User: What surface does this minibinder cover on its target, an anti-sigma factor antagonist from Micrococcaceae?

Target: MQFEVEPTGGDGAVIRLSGRLNMIAAPLFRELVTRIVDQEGRTRIVVDLAGTDFMDSTGLGALISGLKTTRLAGGDLRIAQACAGGTCGGHDR

Starting binder: MSEEFFSEKNWKERLELLAKDLADRFKPELGKPISPSKATQIFETIIDVFDEFERRFEKLNPDPEVRREFDKALDKALDKLEEKIVNNVLN

Co-folded model of the target and the binder:
């Protein structure tokens, strides 16, 4: 499992996941989100799952933990839309 | 859910029940691997449900102190939801 972090604006970040978000990776993801929020002050996080090919309940729990961490800091956490590459014509979102 | 489910007295109990009901709703999905598309659907449902609950709470025009209690209770509800989702695998 690899995590790529891209800062966005002054208080945002994109986390790109590659591989499996499982029991081993879940605590690493939680620690990463906490570090981004607490040490970098980036509270508006988007998680990109395009490179993720496996998840279990511990992985889902890690995403919920990230939502909690960001909301406590006054931000939020979202999962990227399926529209890779930027054009979402015909979608309401 | 209707607006008469909310009052200054019972919003906290309703929020705790919401976390439990969401965990119960997703229980069939948690006994097996979760595809990224299904995980996205579950996560978006969680966000939508808590966002709507918060919107209904805001309609009560809460005092700043009550709003702070809501924020703490929301955090606790998300923590409980996470715990139930993770622990369901262990059962």
């Amino acid at each position: 499992m690899q995590f790529e972090v891209e800062p966005t604006g002054g208080d945002g970040a994109v986390i790109r996941l590659s591989g499996r978000l499982n029991m081993i990776a879940a605590p690493l993801f939680r620690e990463l989100v906490t570090r981004i929020v607490d040490q970098e002050g980036r509270t508006r996080i988007v998680v990109d799952l395009a490179g993720t090919d496996f998840m279990d309940s511990t992985g889902l729990g890690a995403l919920i933990s990230g939502l909690k961490t960001t909301r406590l800091a006054g931000g939020d956490l979202r999962i990227a839309q399926a529209c890779a590459g930027g054009t979402c014509g015909g979608h309401d979102r | 859910m209707s607006e008469e489910f909310f009052s200054e007295k019972n919003w906290k109990e309703r929020l705790e029940l919401l976390a439990k009901d969401l965990a119960d709703r997703f229980k069939p999905e948690l006994g097996k691997p979760i595809s990224p598309s299904k995980a996205t659907q579950i996560f978006e449902t969680i966000i939508d449900v808590f966002d709507e609950f918060e919107r209904r709470f805001e309609k009560l025009n809460p005092d700043p102190e009550v709003r702070r209690e809501f924020d703490k209770a929301l955090d606790k509800a998300l923590d409980k939801l996470e715990e139930k989702i993770v622990n369901n695998v262990l059962n």

Expert: It covers the target helix running from Ser57 to Leu72, the loop before it and a neighbouring strand. All structures and outcomes here come from computation, not experiment.

User: Each round mutates the best design so far and is compared with it. What do E54V and D79E do?

Expert: They are predicted to be harmless, without improving anything, so the starting design stays. In the binder's second helix, Val54 gives up a salt bridge to target Arg71. In its third, Glu79 loses the bridge to target Lys68. Neither bridge appears essential.

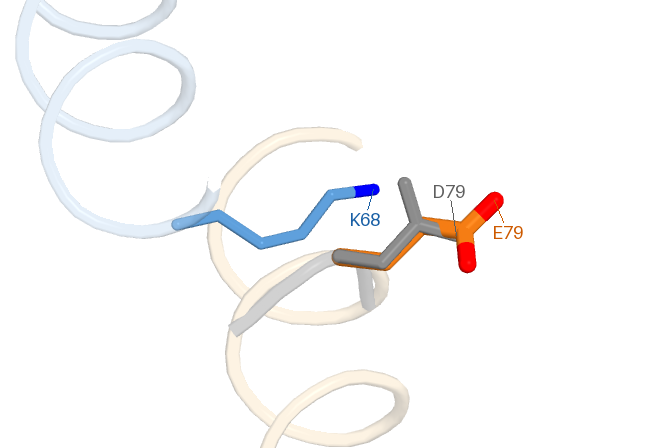
D79E beside target Lys68, with the old side chain gray, the new one orange and target residues blue. Only one of the repeated predictions is pictured each time, with dashes for its possible hydrogen bonds; the text counts only contacts that most of the models share.

User: What about I34M and D75A?

Expert: This pair is predicted to be helpful and is carried forward. Met34, in a binder loop, keeps the backbone hydrogen bond to target Met55 and packs against that residue instead of Asp56 and Leu60. Ala75, in the third helix, still meets target Lys68 and Leu72. Shedding a charge beside leucine may help, but either mutation could be responsible.

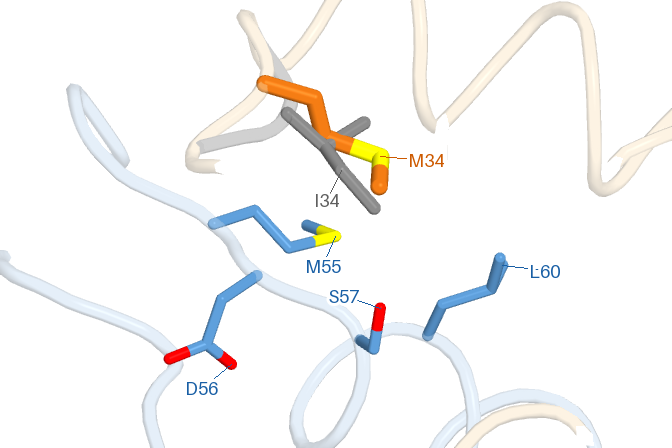
I34M near target Met55, Asp56 and Leu60.

User: And P36G with E44N?

Expert: The prediction is neutral, so neither is kept. Both lie in the second helix. Gly36 loosens the packing on target Thr52 and Asp53, and Asn44 loses a hydrogen bond to target Gln81, suggesting these contacts are dispensable.

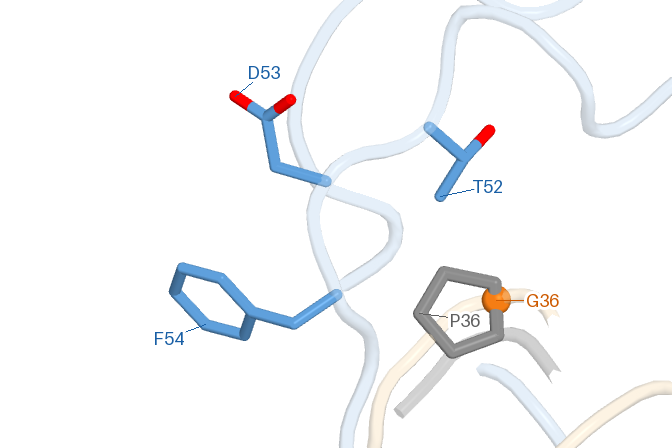
P36G near target Thr52, Asp53 and Phe54.

User: How do E44H and D51W fare?

Expert: They are predicted to be harmful. His44 trades the hydrogen bond to target Gln81 for packing on Ile79. Trp51, on the same helix, loses a salt bridge to target Arg71 and finds no stable partner, perhaps leaving its greasy ring exposed.

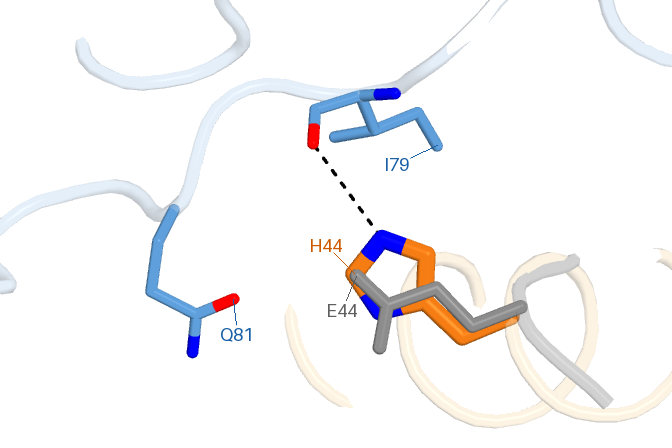
E44H near target Ile79 and Gln81.

User: What happens with L81D and I85L?

Expert: This round is predicted to be very harmful. In the third helix, Leu85 preserves contact with target Ser57 and Leu60, but Asp81 abandons target Ile64. A charge beside that hydrophobic surface is the likelier culprit.

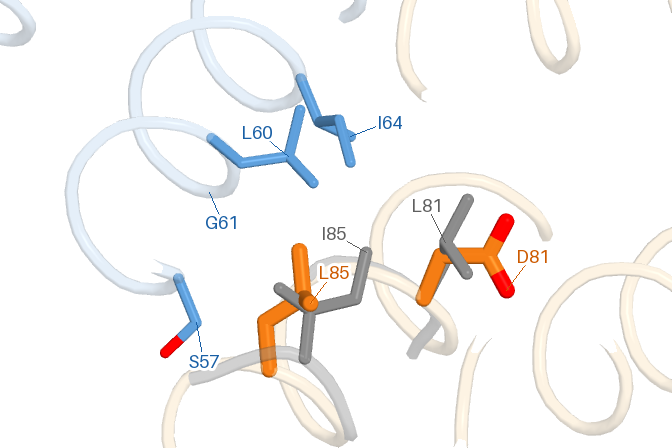
L81D and I85L facing target Ser57, Leu60 and Ile64.

User: And L81A with V86A?

Expert: These are predicted to be harmful. Ala81 no longer reaches target Ile64, and Ala86 comes off target Thr58. The third helix makes new contacts elsewhere, but they apparently cannot replace the lost packing.

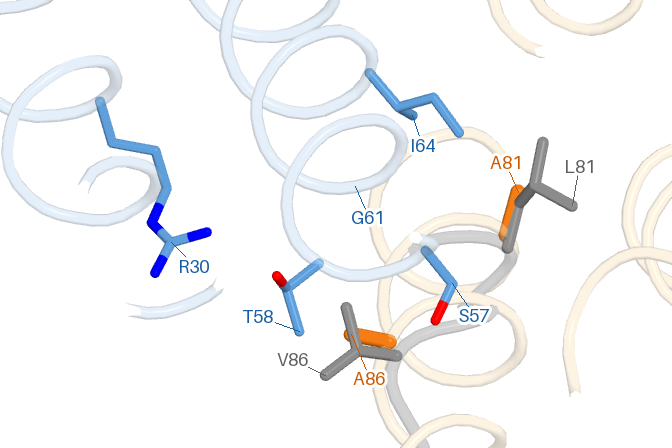
L81A and V86A near target Thr58 and Ile64.

User: What about F43Y and L81W?

Expert: Together they are predicted to be very harmful. Tyr43, in the second helix, keeps phenylalanine's hydrophobic partners on the target, Leu60, Leu63, Ile64, Leu67, Leu77 and Ile79, and hydrogen-bonds to the Leu77 backbone. Trp81 still touches target Ile64, but binder Glu82 and Val86 lose packing. Crowding or a buried hydroxyl might explain the result.

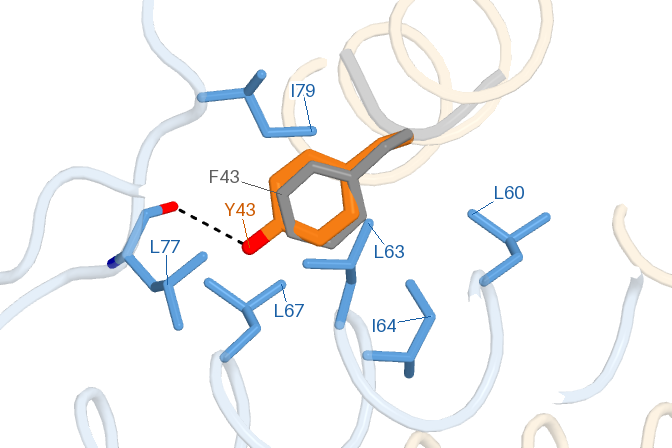
F43Y among target Leu60, Leu63, Ile64, Leu67, Leu77 and Ile79.

User: What do S37K, T40A, E44R and D71L do?

Expert: The set is predicted to be helpful and becomes the best design so far. Lys37 grazes target Gln81, Ala40 eases off target Ile79, and Arg44 exchanges its hydrogen bond to Gln81 for packing on target Arg93. In the third helix, Leu71 touches target Leu72 only lightly, as aspartate did, and brushes Arg71. These contacts offer no clear explanation.

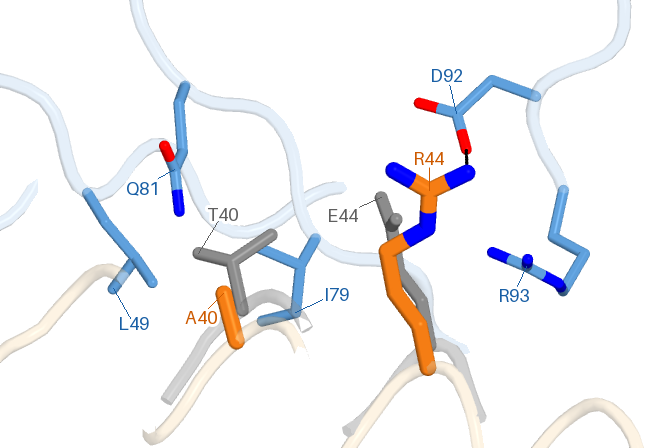
T40A and E44R near target Ile79, Gln81 and Arg93.

User: And R44K with L78F?

Expert: That combination is predicted to be harmful. Lys44 loses target Arg93. Phe78, in the third helix, retains leucine's contacts with target Ile64, Leu67 and Lys68 and adds Arg71. The ring may fit less comfortably, though its effect is not isolated.

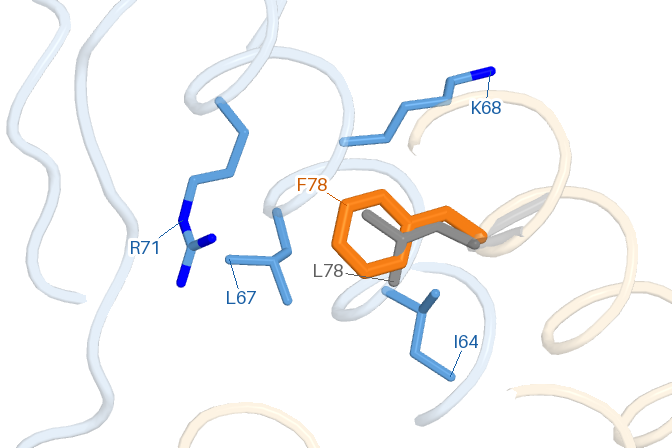
L78F against target Ile64, Leu67, Lys68 and Arg71.

User: How about F43L, D51T, E54K and L74M?

Expert: They are predicted to be harmful. The smaller Leu43 loses target Ile64, Leu67 and Leu77. Around target Arg71, Thr51 gains a hydrogen bond and Met74 maintains packing, while Lys54 replaces a salt bridge with a like charge. Poorer filling and repulsion could both contribute.

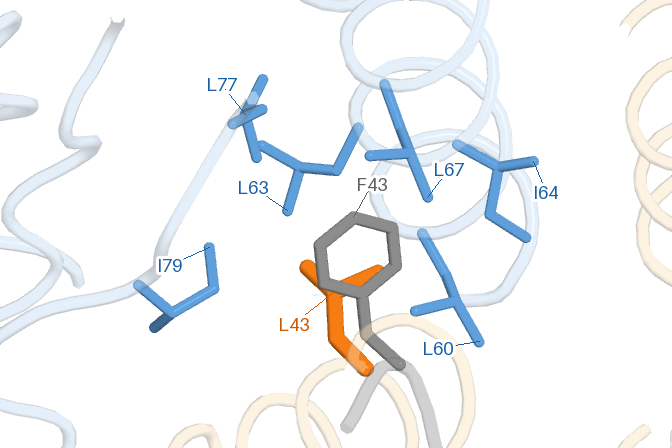
F43L near target Leu60, Leu63, Ile64 and Ile79.

User: What of A40R, I47V and E54M?

Expert: These too are predicted to be harmful. Along the second helix, Arg40 packs on target Ile79, Val47 shifts from target Arg78 to Leu67, and Met54 touches target Arg71 without a salt bridge. A bulky, charged residue against isoleucine is one possible cause.

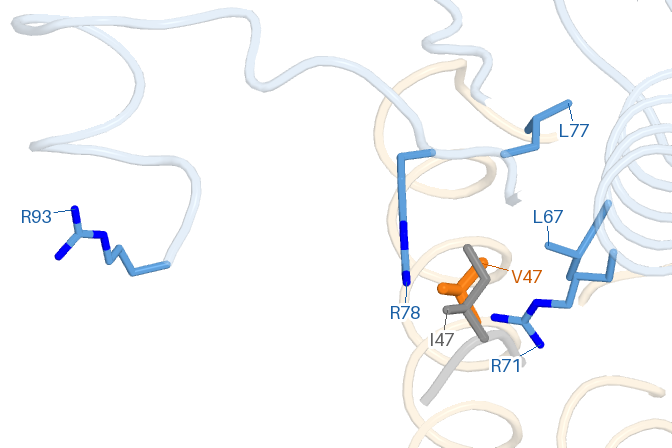
I47V near target Leu67 and Arg78.

User: And K37P, I46P, D48T and L78V?

Expert: This round is predicted to be very harmful, with no reliable placement of the binder. Previously, Lys37 grazed target Gln81, Asp48 paired with target Arg93, and Ile46 and Leu78 both covered target Ile64. Proline lacks a backbone hydrogen-bond donor, so it may disrupt the second helix, especially at 46.

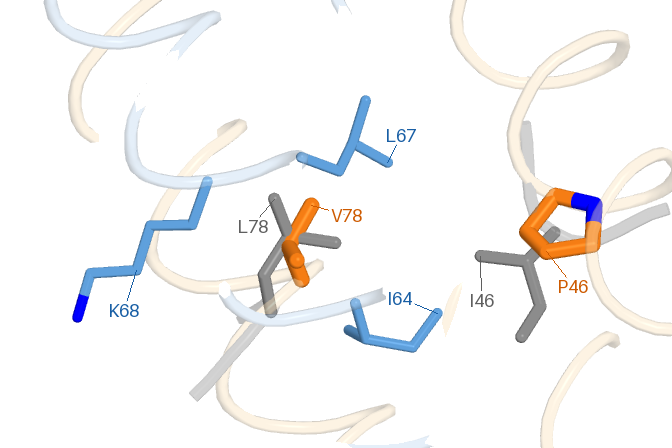
I46P and L78V with target Ile64, Leu67 and Lys68.

User: What happens with F43I, R44N and D79T?

Expert: They are predicted to be harmful. Ile43 falls short of target Leu67 and Leu77, Asn44 loses target Arg93, and Thr79 replaces the salt bridge to target Lys68 with a hydrogen bond. The losses may add up.

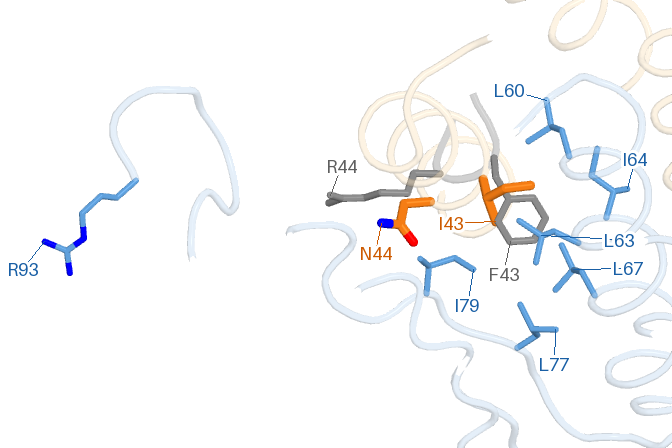
F43I and R44N near target Leu67, Leu77 and Arg93.

User: And P36M, K37Q and R44Q?

Expert: These are predicted to be harmless but bring no gain, so they are dropped. Met36 extends its packing to target Leu49 and Met55, Gln37 still skims target Gln81, and Gln44 loses target Arg93. This edge of the interface seems tolerant.

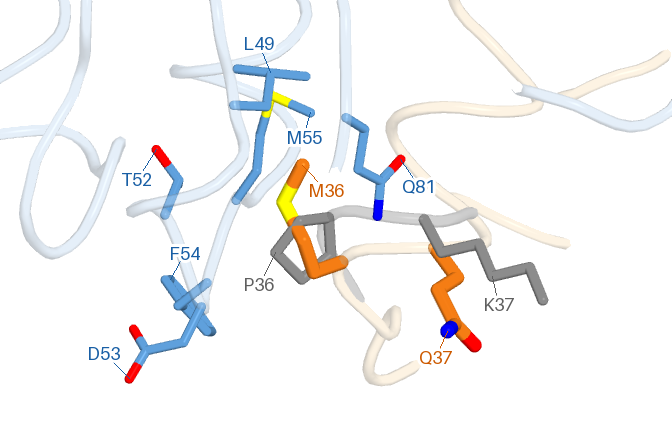
P36M and K37Q near target Leu49, Met55 and Gln81.

User: What about K37N, F43L and E82G?

Expert: The trio is predicted to be harmful. Asn37 gains a hydrogen bond to target Gln81, but Leu43 retains only target Leu63 and Ile79. Gly82 loses a salt bridge to target Arg30 and packing on Gly61 and Ile64, and may also loosen the third helix.

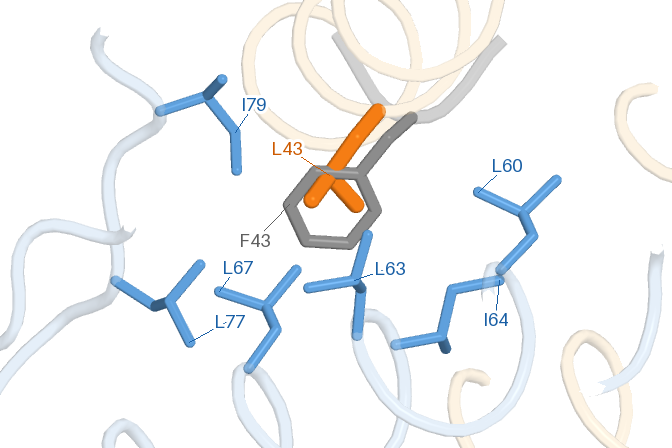
F43L near target Leu63, Ile64 and Ile79.

User: How do L17E and I85V fare?

Expert: They are predicted to be neutral and are not retained. Position 17, in the first helix, has no lasting target contact either way. Val85 still packs on target Ser57 and Leu60, so a smaller branched side chain seems sufficient.

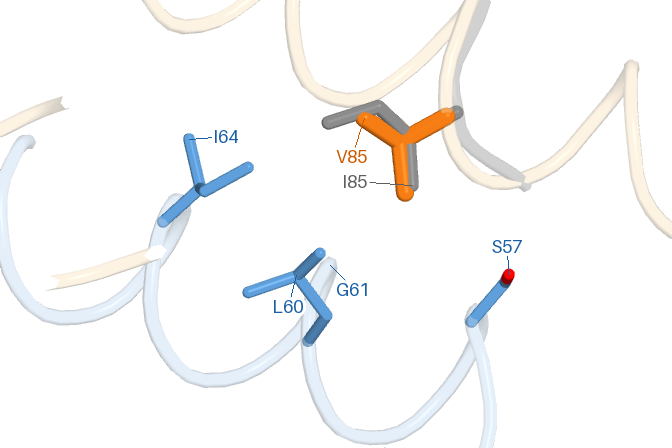
I85V against target Ser57 and Leu60.

User: And P36G, F43M and V89G?

Expert: This set is predicted to be helpful and is carried forward. Gly36 loosens contact with target Thr52 through Phe54, while position 89 still only brushes target Ser57. Met43 holds target Leu60, Leu63, Ile64 and Ile79, releasing Leu67 and Leu77, and binder Ile47 picks up Leu77. Flexible methionine may settle better than leucine or isoleucine, but Ile43 had the same partners, so contacts alone cannot explain the gain.

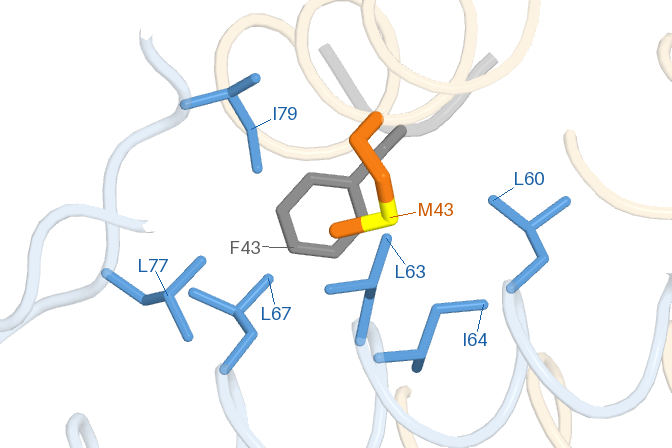
F43M among target Leu60, Leu63, Ile64 and Ile79.

User: What do M34F, I47A, L71F and I85P do?

Expert: They are predicted to be very harmful. Phe34 keeps its backbone bond to target Met55 and adds Asp56, but Phe71 slackens contact with target Arg71 and Leu72. Ala47 loses target Leu67, Leu77 and Arg78, and Pro85 loses target Ser57 and Leu60. Missing packing and a distorted third helix are plausible causes.

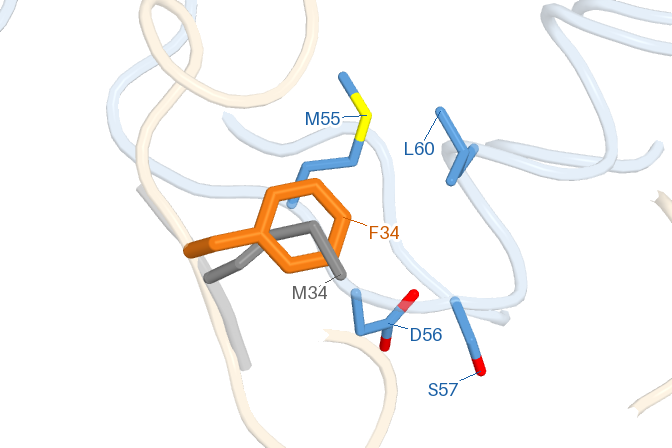
M34F near target Met55, Asp56 and Leu60.

User: And I42T, E54Q, L78Q and L90F?

Expert: This round is predicted to be harmful. Thr42 puts a hydroxyl near target Leu60, and Gln54 turns the salt bridge to target Arg71 into a hydrogen bond. Gln78 bonds to target Lys68's backbone but leaves Ile64, while Phe90 loses a faint touch on target Ser57. Polar groups probably suit this hydrophobic face poorly.

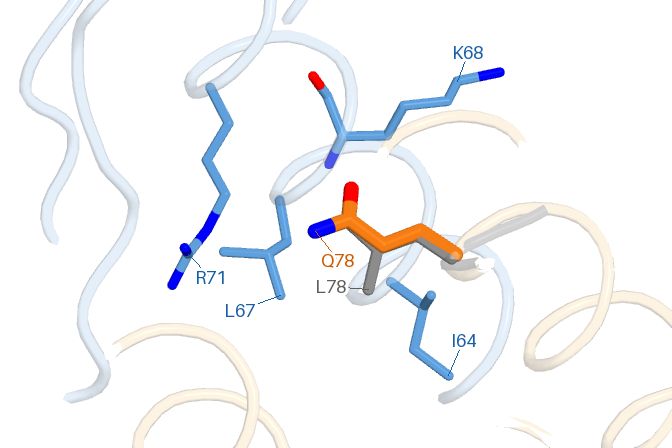
L78Q near target Ile64, Leu67 and Lys68.

User: Which design is best overall, and what does this target want?

Expert: The best carries I34M, P36G, S37K, T40A, F43M, E44R, D71L, D75A and V89G. It is predicted to bind far better than the start, with a confidently modelled interface.

Final binder: MSEEFFSEKNWKERLELLAKDLADRFKPELGKPMSGKKAAQIMRTIIDVFDEFERRFEKLNPDPEVRREFLKALAKALDKLEEKIVNNGLN

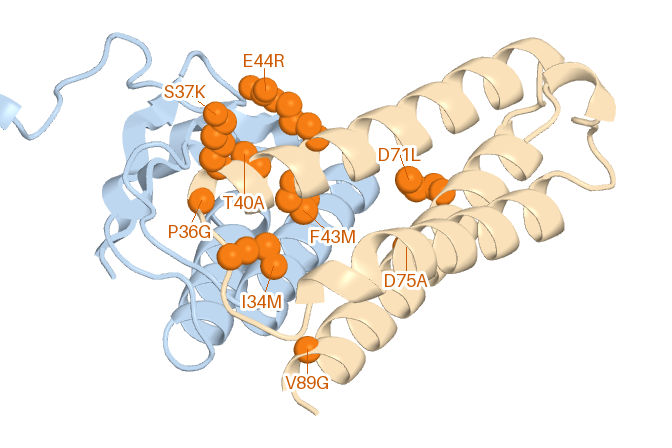
The final complex, with the target pale blue, the binder pale orange and mutated side chains as orange spheres.

Mutations always came in groups, so individual preferences are inferences. The predictions favor hydrophobic cover of target Leu60, Leu63, Ile64, Leu67 and Ile79: methionine or phenylalanine at binder position 43, isoleucine at 42, 46 and 47, leucine at 78 and 81, and isoleucine or valine at 85. Binder Met34 adds a backbone hydrogen bond to target Met55.

At the rim, binder Glu54, Asp79 and Glu82 complement target Arg71, Lys68 and Arg30, though the first two appear replaceable. Binder positions 36, 37 and 44 accept varied side chains.

The predictions disfavor prolines within the contacting helices, polar groups on the hydrophobic face, and either shrinking or enlarging binder Leu78 and Leu81.